# Reading an antibody interface with a phage coil containing protein

A tryptophan, with its broad double ring, sits on a strand in the site studied here. The target is a coil containing protein from unclassified Caudoviricetes, possibly a single domain of it, and the binder is an antibody Fv.

Target sequence: MATNTDTVFVTWVYANRTFDAMTENGCINFSTSIEELNSSLRAKGYERAGALEWRLKDEQNKTNRI

Starting design: VH: EVQLVQSGAEVKKPGASVKVSCKASGYTFTNYEIHWVRQAPGQGLEWIGGIDPKNGEAFYRRKFQGRVTMTADTSTSTVYMELSSLRSEDTAVYYCARLVDYSRRFDYWGQGTLVTVSS VL: DVQVTQSPSSLSASVGDRVTITCRSSESIEVEEDIYLLSWYLHKPGKAPQLLIYEASKRASGVPDRFSGSGSGTDFTLTISSLQPEDFATYYCQQGFYEPLTFGQGTKVEIK

Here is the predicted structure of the unmutated complex.
Amino acid sequence: MATNTDTVFVTWVYANRTFDAMTENGCINFSTSIEELNSSLRAKGYERAGALEWRLKDEQNKTNRI
Amino acid sequence: EVQLVQSGAEVKKPGASVKVSCKASGYTFTNYEIHWVRQAPGQGLEWIGGIDPKNGEAFYRRKFQGRVTMTADTSTSTVYMELSSLRSEDTAVYYCARLVDYSRRFDYWGQGTLVTVSS
Amino acid sequence: DVQVTQSPSSLSASVGDRVTITCRSSESIEVEEDIYLLSWYLHKPGKAPQLLIYEASKRASGVPDRFSGSGSGTDFTLTISSLQPEDFATYYCQQGFYEPLTFGQGTKVEIK
Repeated sequence: MATNTDTVFVTWVYANRTFDAMTENGCINFSTSIEELNSSLRAKGYERAGALEWRLKDEQNKTNRI
Repeated sequence: EVQLVQSGAEVKKPGASVKVSCKASGYTFTNYEIHWVRQAPGQGLEWIGGIDPKNGEAFYRRKFQGRVTMTADTSTSTVYMELSSLRSEDTAVYYCARLVDYSRRFDYWGQGTLVTVSS
Repeated sequence: DVQVTQSPSSLSASVGDRVTITCRSSESIEVEEDIYLLSWYLHKPGKAPQLLIYEASKRASGVPDRFSGSGSGTDFTLTISSLQPEDFATYYCQQGFYEPLTFGQGTKVEIK
């Protein structure tokens, strides 16, 4: 079964002045720099699926298929 | 097709409250936030806040904090915006709109609800 | 709050004219290279706003190709390549990167 960390949405948190990477299980990373957060998500195996949407690469996570 | 259908126009006196409904259809209700935007006569568009219907969490622009409440009813696919302590400056057309979270754009809008506050 | 400021406030043009509207954001709204969270809407009296452009340059579904968007950094442009009678409206830009989400003050396009 796919985990609820397969999809990440990036949001701006006004109170903290941070960009938060949010999954259904909660925040998996945050940064004051969108550039640092983007790099962190790539390092964790995500690829951009939309302007603020990231998904784990299919080969690494969803079905282990090519 | 995606549709957002709002409740009808309201006339209120200062100090009263108004509750506007927005019924969604044509998509999975809990997958998109619904936000509220108003336009006062002769003015531009003003963002009020939004709600995530998946968990009921609402977010409000600071100037409305304490006067606005947004709720969602997943059984009827309907969101509500209640604005209290109405003032004449709250006279506006109120729109609900669906947010596409991954690009933060409003792709579908309700038809608008005119709220008139007159003393 | 991040402000978006439009220019001009109003303009008059004839059918067939090329119309250009600008929007300037008080902060960068760049998510990554060539990704900007800037949207454009058309709003006619008595109607709901209609999304035209998102991510600075992408046309929304069903929007005629005479509408185009461009820009980078903090400066963005909506272009209508050949104005049509149905394009009489007020146009708004909107930034979506920071909360609160903010709209420009609007540009009224009048057809001569």

All structures and binding outcomes here are computed, not measured. HC and LC mark the binder's heavy and light chains, each numbered sequentially. Every mutant is built on and compared with the template, the best design so far.

## 1. LC Ile35→Asp and Glu55→Ile

What happens to binding if we go with LC Ile35→Asp and Glu55→Ile?

Result: Predicted binding gets weaker, so the start remains the template. The pair adds a negative charge to CDR-L1 and removes one from CDR-L2. Neither design can be placed reliably on the target, so contacts cannot explain the decline.

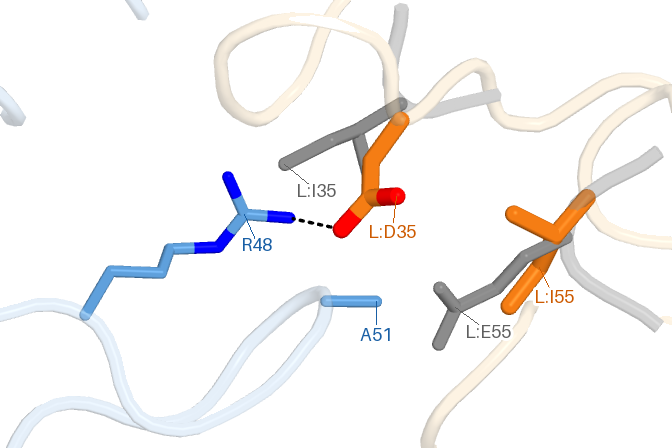
LC Ile35→Asp and Glu55→Ile are shown with target Arg48 and Ala51, with old side chains gray, new ones orange and target residues blue. Dashes in these pictures mark polar contacts in a single prediction; the text follows the consensus of the predictions, so the two can differ.

## 2. HC Tyr102→Ser

What's the binding verdict on HC Tyr102→Ser?

Result: Favorable, with stronger predicted binding, and this mutant becomes the template. A well-defined complex emerges, in which the backbone of this CDR-H3 serine hydrogen-bonds to the backbone of target Leu52. A small side chain may let the two main chains approach each other.

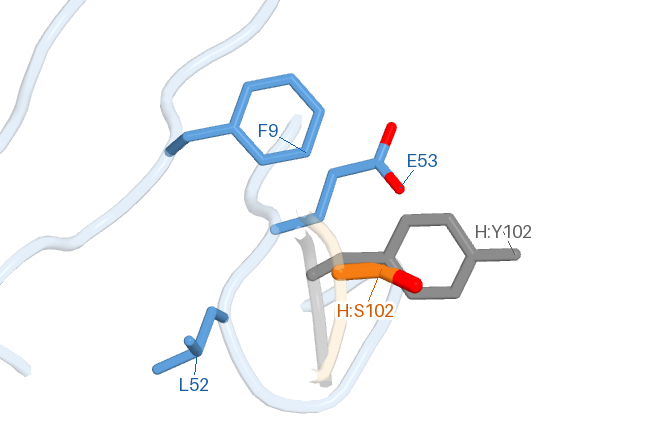
HC Tyr102→Ser is shown with target Phe9, Leu52 and Glu53.

## 3. HC Arg104→Tyr

Can you say whether HC Arg104→Tyr raises binding?

Result: It doesn't; it lowers predicted binding. In the template, this CDR-H3 arginine rests against target Leu52, whereas the mutant's placement is uncertain. A rigid, neutral ring may be a poor replacement for a flexible, positive chain.

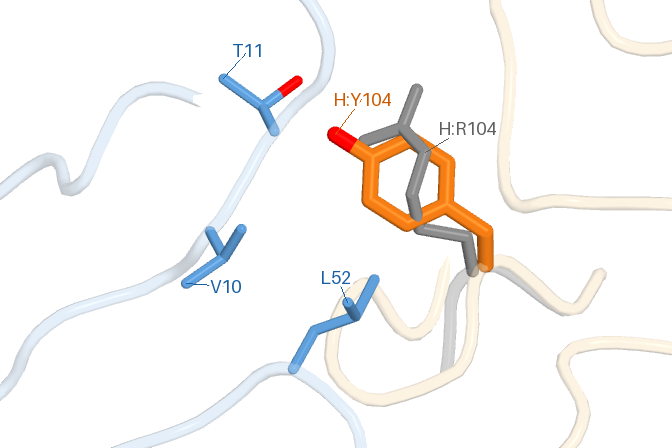
HC Arg104→Tyr is overlaid on the template's pose, with target Val10, Thr11 and Leu52.

## 4. HC Ser102→Val and LC Phe97→Val

Would HC Ser102→Val with LC Phe97→Val be worth keeping?

Result: No, predicted binding declines sharply. The template's serine bonds to the backbone of target Leu52, and its CDR-L3 phenylalanine lies against target Phe19 and Ile34. The mutant has no dependable placement. Branched valine could crowd the first site or underfill the second, but the effects cannot be separated.

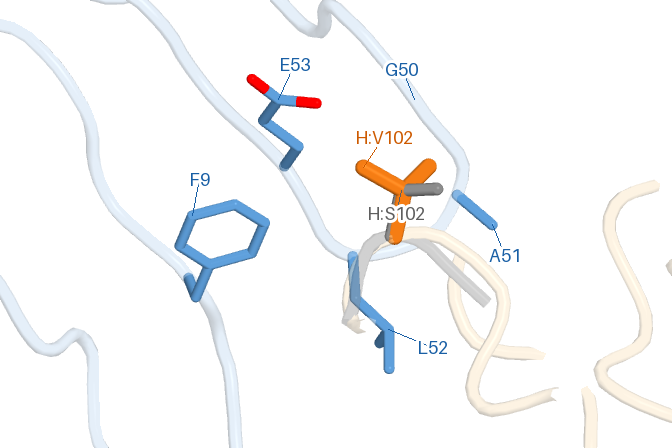
HC Ser102→Val is overlaid on the template's pose, with target Phe9, Gly50, Ala51, Leu52 and Glu53.

## 5. LC Tyr98→Gly and Glu99→Phe

What happens to binding with LC Tyr98→Gly and Glu99→Phe?

Result: It is predicted to weaken. In the template's CDR-L3, the tyrosine packs against target Trp12 and Phe19, while the glutamate only grazes target Trp12 and Tyr14. The mutant's contacts are unresolved. Lost aromatic packing is a plausible cause, though either substitution could contribute.

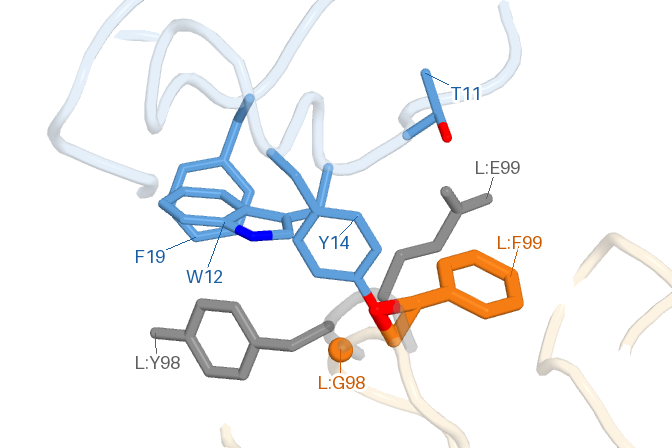
LC Tyr98→Gly and Glu99→Phe are shown with target Thr11, Trp12, Tyr14 and Phe19.

## 6. LC Glu32→Arg and Glu55→Val

What's the verdict on LC Glu32→Arg with Glu55→Val?

Result: Unfavorable, with much weaker predicted binding. LC Glu32 in CDR-L1 forms salt bridges with target Arg42 and Arg48, and LC Glu55 sits against target Ala51. The mutant finds no clear position. An arginine facing arginines would probably be repelled, although the valine may share the blame.

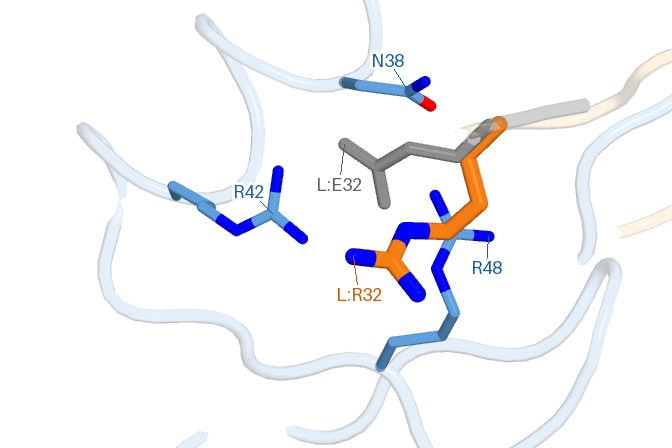
LC Glu32→Arg is overlaid on the template's pose, with target Asn38, Arg42 and Arg48.

## 7. LC Phe97→Tyr

Does LC Phe97→Tyr raise binding?

Result: It doesn't; computed binding falls. The phenylalanine contacts target Phe19 and Ile34, and with tyrosine the complex becomes uncertain. The only addition is a hydroxyl, which suggests that this hydrophobic patch accepts extra length or polarity poorly.

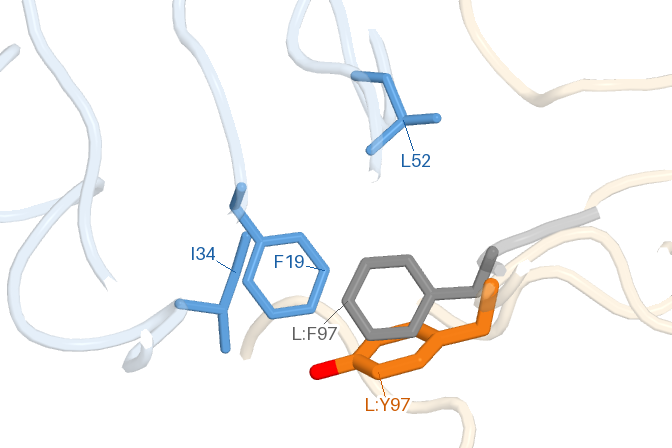
LC Phe97→Tyr is shown with target Phe19, Ile34 and Leu52.

## 8. LC Glu99→Ala

If LC Glu99→Ala were adopted, would it be worth keeping?

Result: Not especially; predicted binding barely changes, and the template stays. Both residues merely brush target Trp12 and Tyr14, so the acidic side chain seems to contribute little.

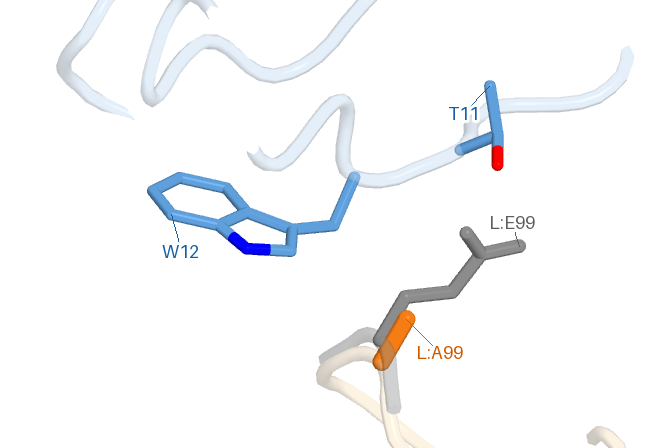
LC Glu99→Ala is shown with target Thr11 and Trp12.

## 9. HC Asp101→Lys

What happens if we go with HC Asp101→Lys?

Result: Predicted binding improves greatly, and this mutant becomes the template. Both residues, in CDR-H3, lie against target Phe9, so that contact alone does not explain the gain. Lysine's long chain and positive tip may suit an aromatic ring better than a short carboxylate does.

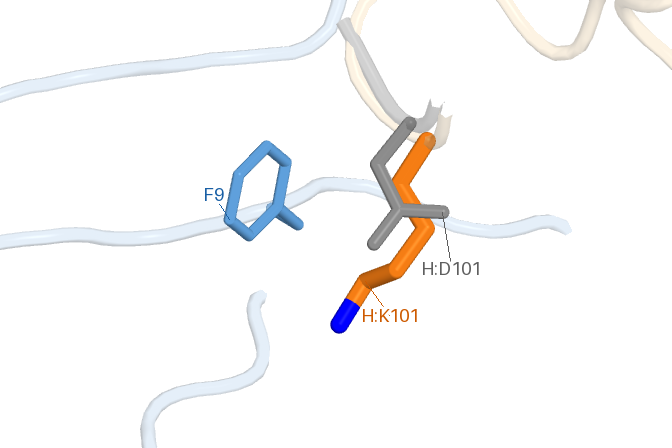
HC Asp101→Lys is shown with target Phe9.

## 10. LC Phe97→Gly and Glu99→Gly

What's the binding verdict on LC Phe97→Gly with Glu99→Gly?

Result: Unfavorable, with far weaker modelled binding. LC position 97 loses target Ile34 and scarcely reaches target Phe19. LC position 99 loses the backbone hydrogen bond to target Trp12 that it makes in the current template. New contacts elsewhere, with target Ala51 and Tyr14, do not compensate. Lost packing and a looser loop may both matter.

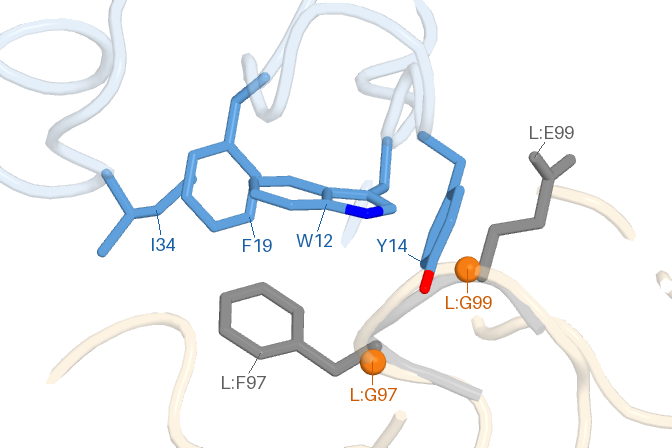
LC Phe97→Gly and Glu99→Gly are shown with target Trp12, Tyr14, Phe19 and Ile34.

## 11. LC Glu32→Lys

Can you say whether LC Glu32→Lys raises binding?

Result: It doesn't; predicted binding drops steeply. The glutamate pairs with target Arg42 and Arg48, while the lysine mutant cannot be positioned with confidence. Here the charge reversal stands alone, pointing to lost attraction and added repulsion.

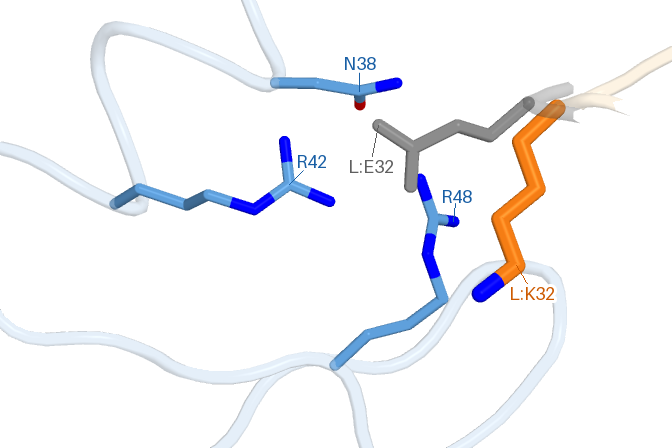
LC Glu32→Lys is shown with target Asn38, Arg42 and Arg48.

## 12. LC Leu37→Asp

Would LC Leu37→Asp be worth keeping?

Result: Not especially; predicted binding is about the same, so leucine stays. This CDR-L1 residue goes from packing against target Leu52 to skimming it. Meanwhile HC Ser102 gains contacts with target Ala51 and Glu53, and LC Val31 with target Ala51, possibly offsetting the loss.

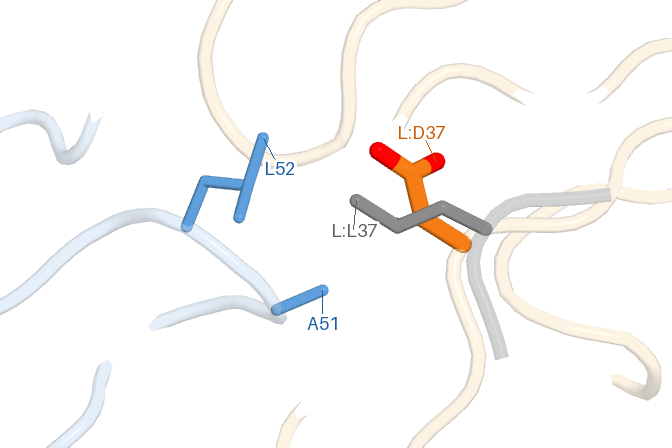
LC Leu37→Asp is shown with target Ala51 and Leu52.

## 13. HC Lys101→Ile

What happens to binding with HC Lys101→Ile?

Result: It is predicted to get weaker. Isoleucine meets target Phe9 as lysine does, so the contacts leave the difference unexplained. Lysine's charge or reach may supply something that a branched hydrocarbon cannot.

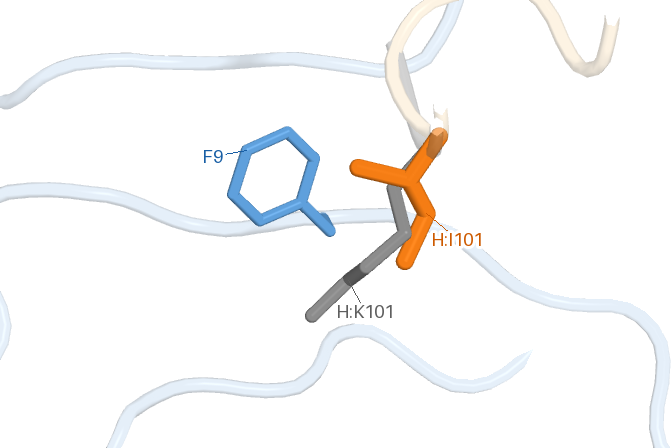
HC Lys101→Ile is shown with target Phe9.

## 14. HC Arg104→Leu and LC Tyr98→Leu

What's the verdict on HC Arg104→Leu with LC Tyr98→Leu?

Result: Unfavorable, with much weaker computed binding. The HC leucine still touches target Leu52 but lacks the hydrogen bond that arginine makes to target Thr11 in this template. The LC leucine still meets target Trp12 and Phe19, though without an aromatic face. Either loss could be responsible, and a new backbone bond between HC Ser102 and target Ala51 does not rescue the mutant.

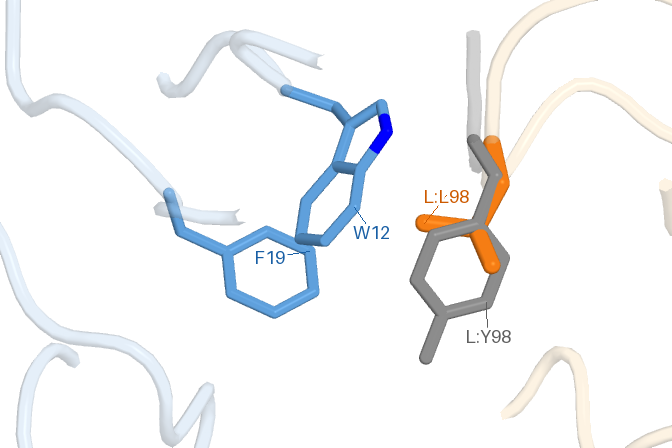
LC Tyr98→Leu is shown with target Trp12 and Phe19.

## 15. LC Glu32→Gln

Does LC Glu32→Gln raise binding?

Result: It doesn't; it lowers predicted binding. Glutamine preserves the packing against target Arg48, but the salt bridges to target Arg42 and Arg48 become ordinary hydrogen bonds. Since the shape hardly changes, the negative charge itself appears to matter. This fits the larger loss seen with lysine.

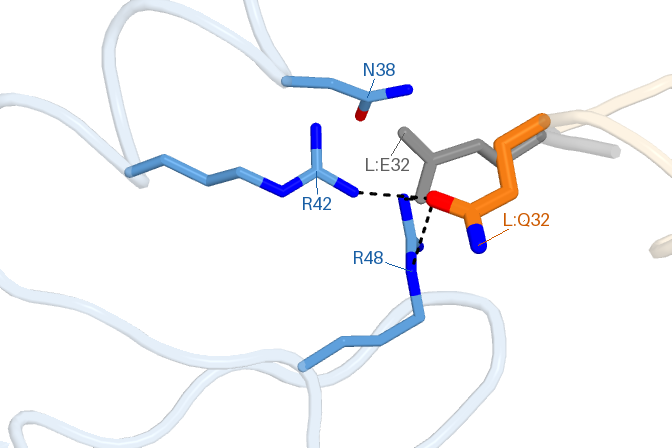
LC Glu32→Gln is shown with target Asn38, Arg42 and Arg48.

## 16. HC Lys54→His

If HC Lys54→His were adopted, would it be worth keeping?

Result: Not especially; modelled binding hardly moves, and lysine stays. The salt bridge from this CDR-H2 position to target Glu24 becomes a hydrogen bond, and HC Ser102 gains a backbone bond to target Ala51. A polar partner may be enough for this target glutamate.

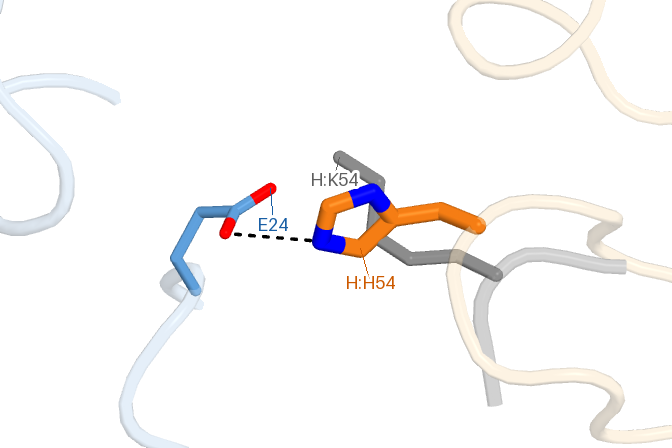
HC Lys54→His is shown with target Glu24.

## 17. HC Arg104→Lys and LC Phe97→Leu

What happens if we go with HC Arg104→Lys and LC Phe97→Leu?

Result: Predicted binding improves, and both substitutions enter the template. Lysine keeps the hydrogen bond to target Thr11 and the packing against target Leu52. Leucine holds on to target Phe19 but gives up target Ile34. Both preserve the general chemistry of their positions, yet the contacts do not explain the gain, and neither can be credited alone.

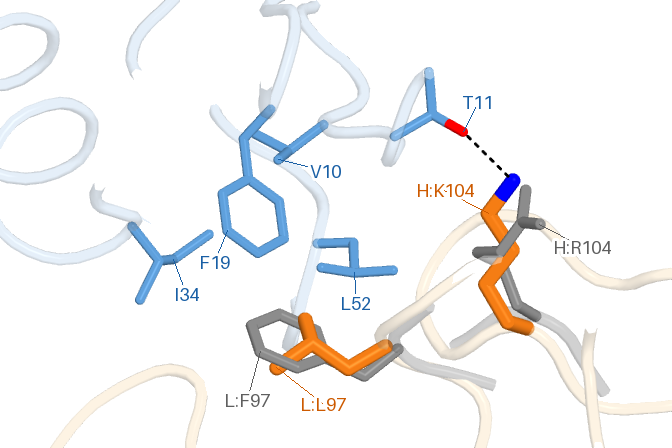
HC Arg104→Lys and LC Phe97→Leu are shown with target Val10, Thr11, Phe19, Ile34 and Leu52.

## What this target wants from a binder

The best design in the series is mutant 17, carrying HC Asp101→Lys, Tyr102→Ser and Arg104→Lys with LC Phe97→Leu. Its predicted binding is far better than the start's, and its interface is modelled with confidence.

Final design: VH: EVQLVQSGAEVKKPGASVKVSCKASGYTFTNYEIHWVRQAPGQGLEWIGGIDPKNGEAFYRRKFQGRVTMTADTSTSTVYMELSSLRSEDTAVYYCARLVKSSKRFDYWGQGTLVTVSS VL: DVQVTQSPSSLSASVGDRVTITCRSSESIEVEEDIYLLSWYLHKPGKAPQLLIYEASKRASGVPDRFSGSGSGTDFTLTISSLQPEDFATYYCQQGLYEPLTFGQGTKVEIK

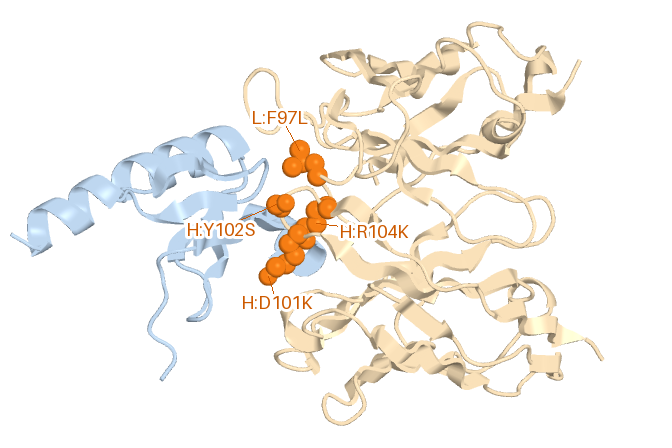
The whole final complex is shown with the target pale blue, the binder pale orange and side chains that differ from the start as orange spheres.

In CDR-H3, the predictions favor lysine at HC 101 against target Phe9, and a small serine at HC 102, whose backbone pairs with target Leu52. At HC 104 they favor a long, positive side chain that can hydrogen-bond to target Thr11 while lying against target Leu52.

On the light chain, they favor a negative charge at LC 32, facing target Arg42 and Arg48, and a nonpolar leucine or phenylalanine at LC 97 against target Phe19. Tyrosine at LC 98, beside target Trp12 and Phe19, also looks preferable, though it is only changed in paired substitutions. LC 37, LC 99 and HC 54 each tolerate the single substitution tried.

The predictions argue against a neutral or positive residue at LC 32, aspartate or isoleucine at HC 101, and tyrosine at HC 102, HC 104 or LC 97. Less directly, they also discourage shrinking LC 97 to valine or glycine.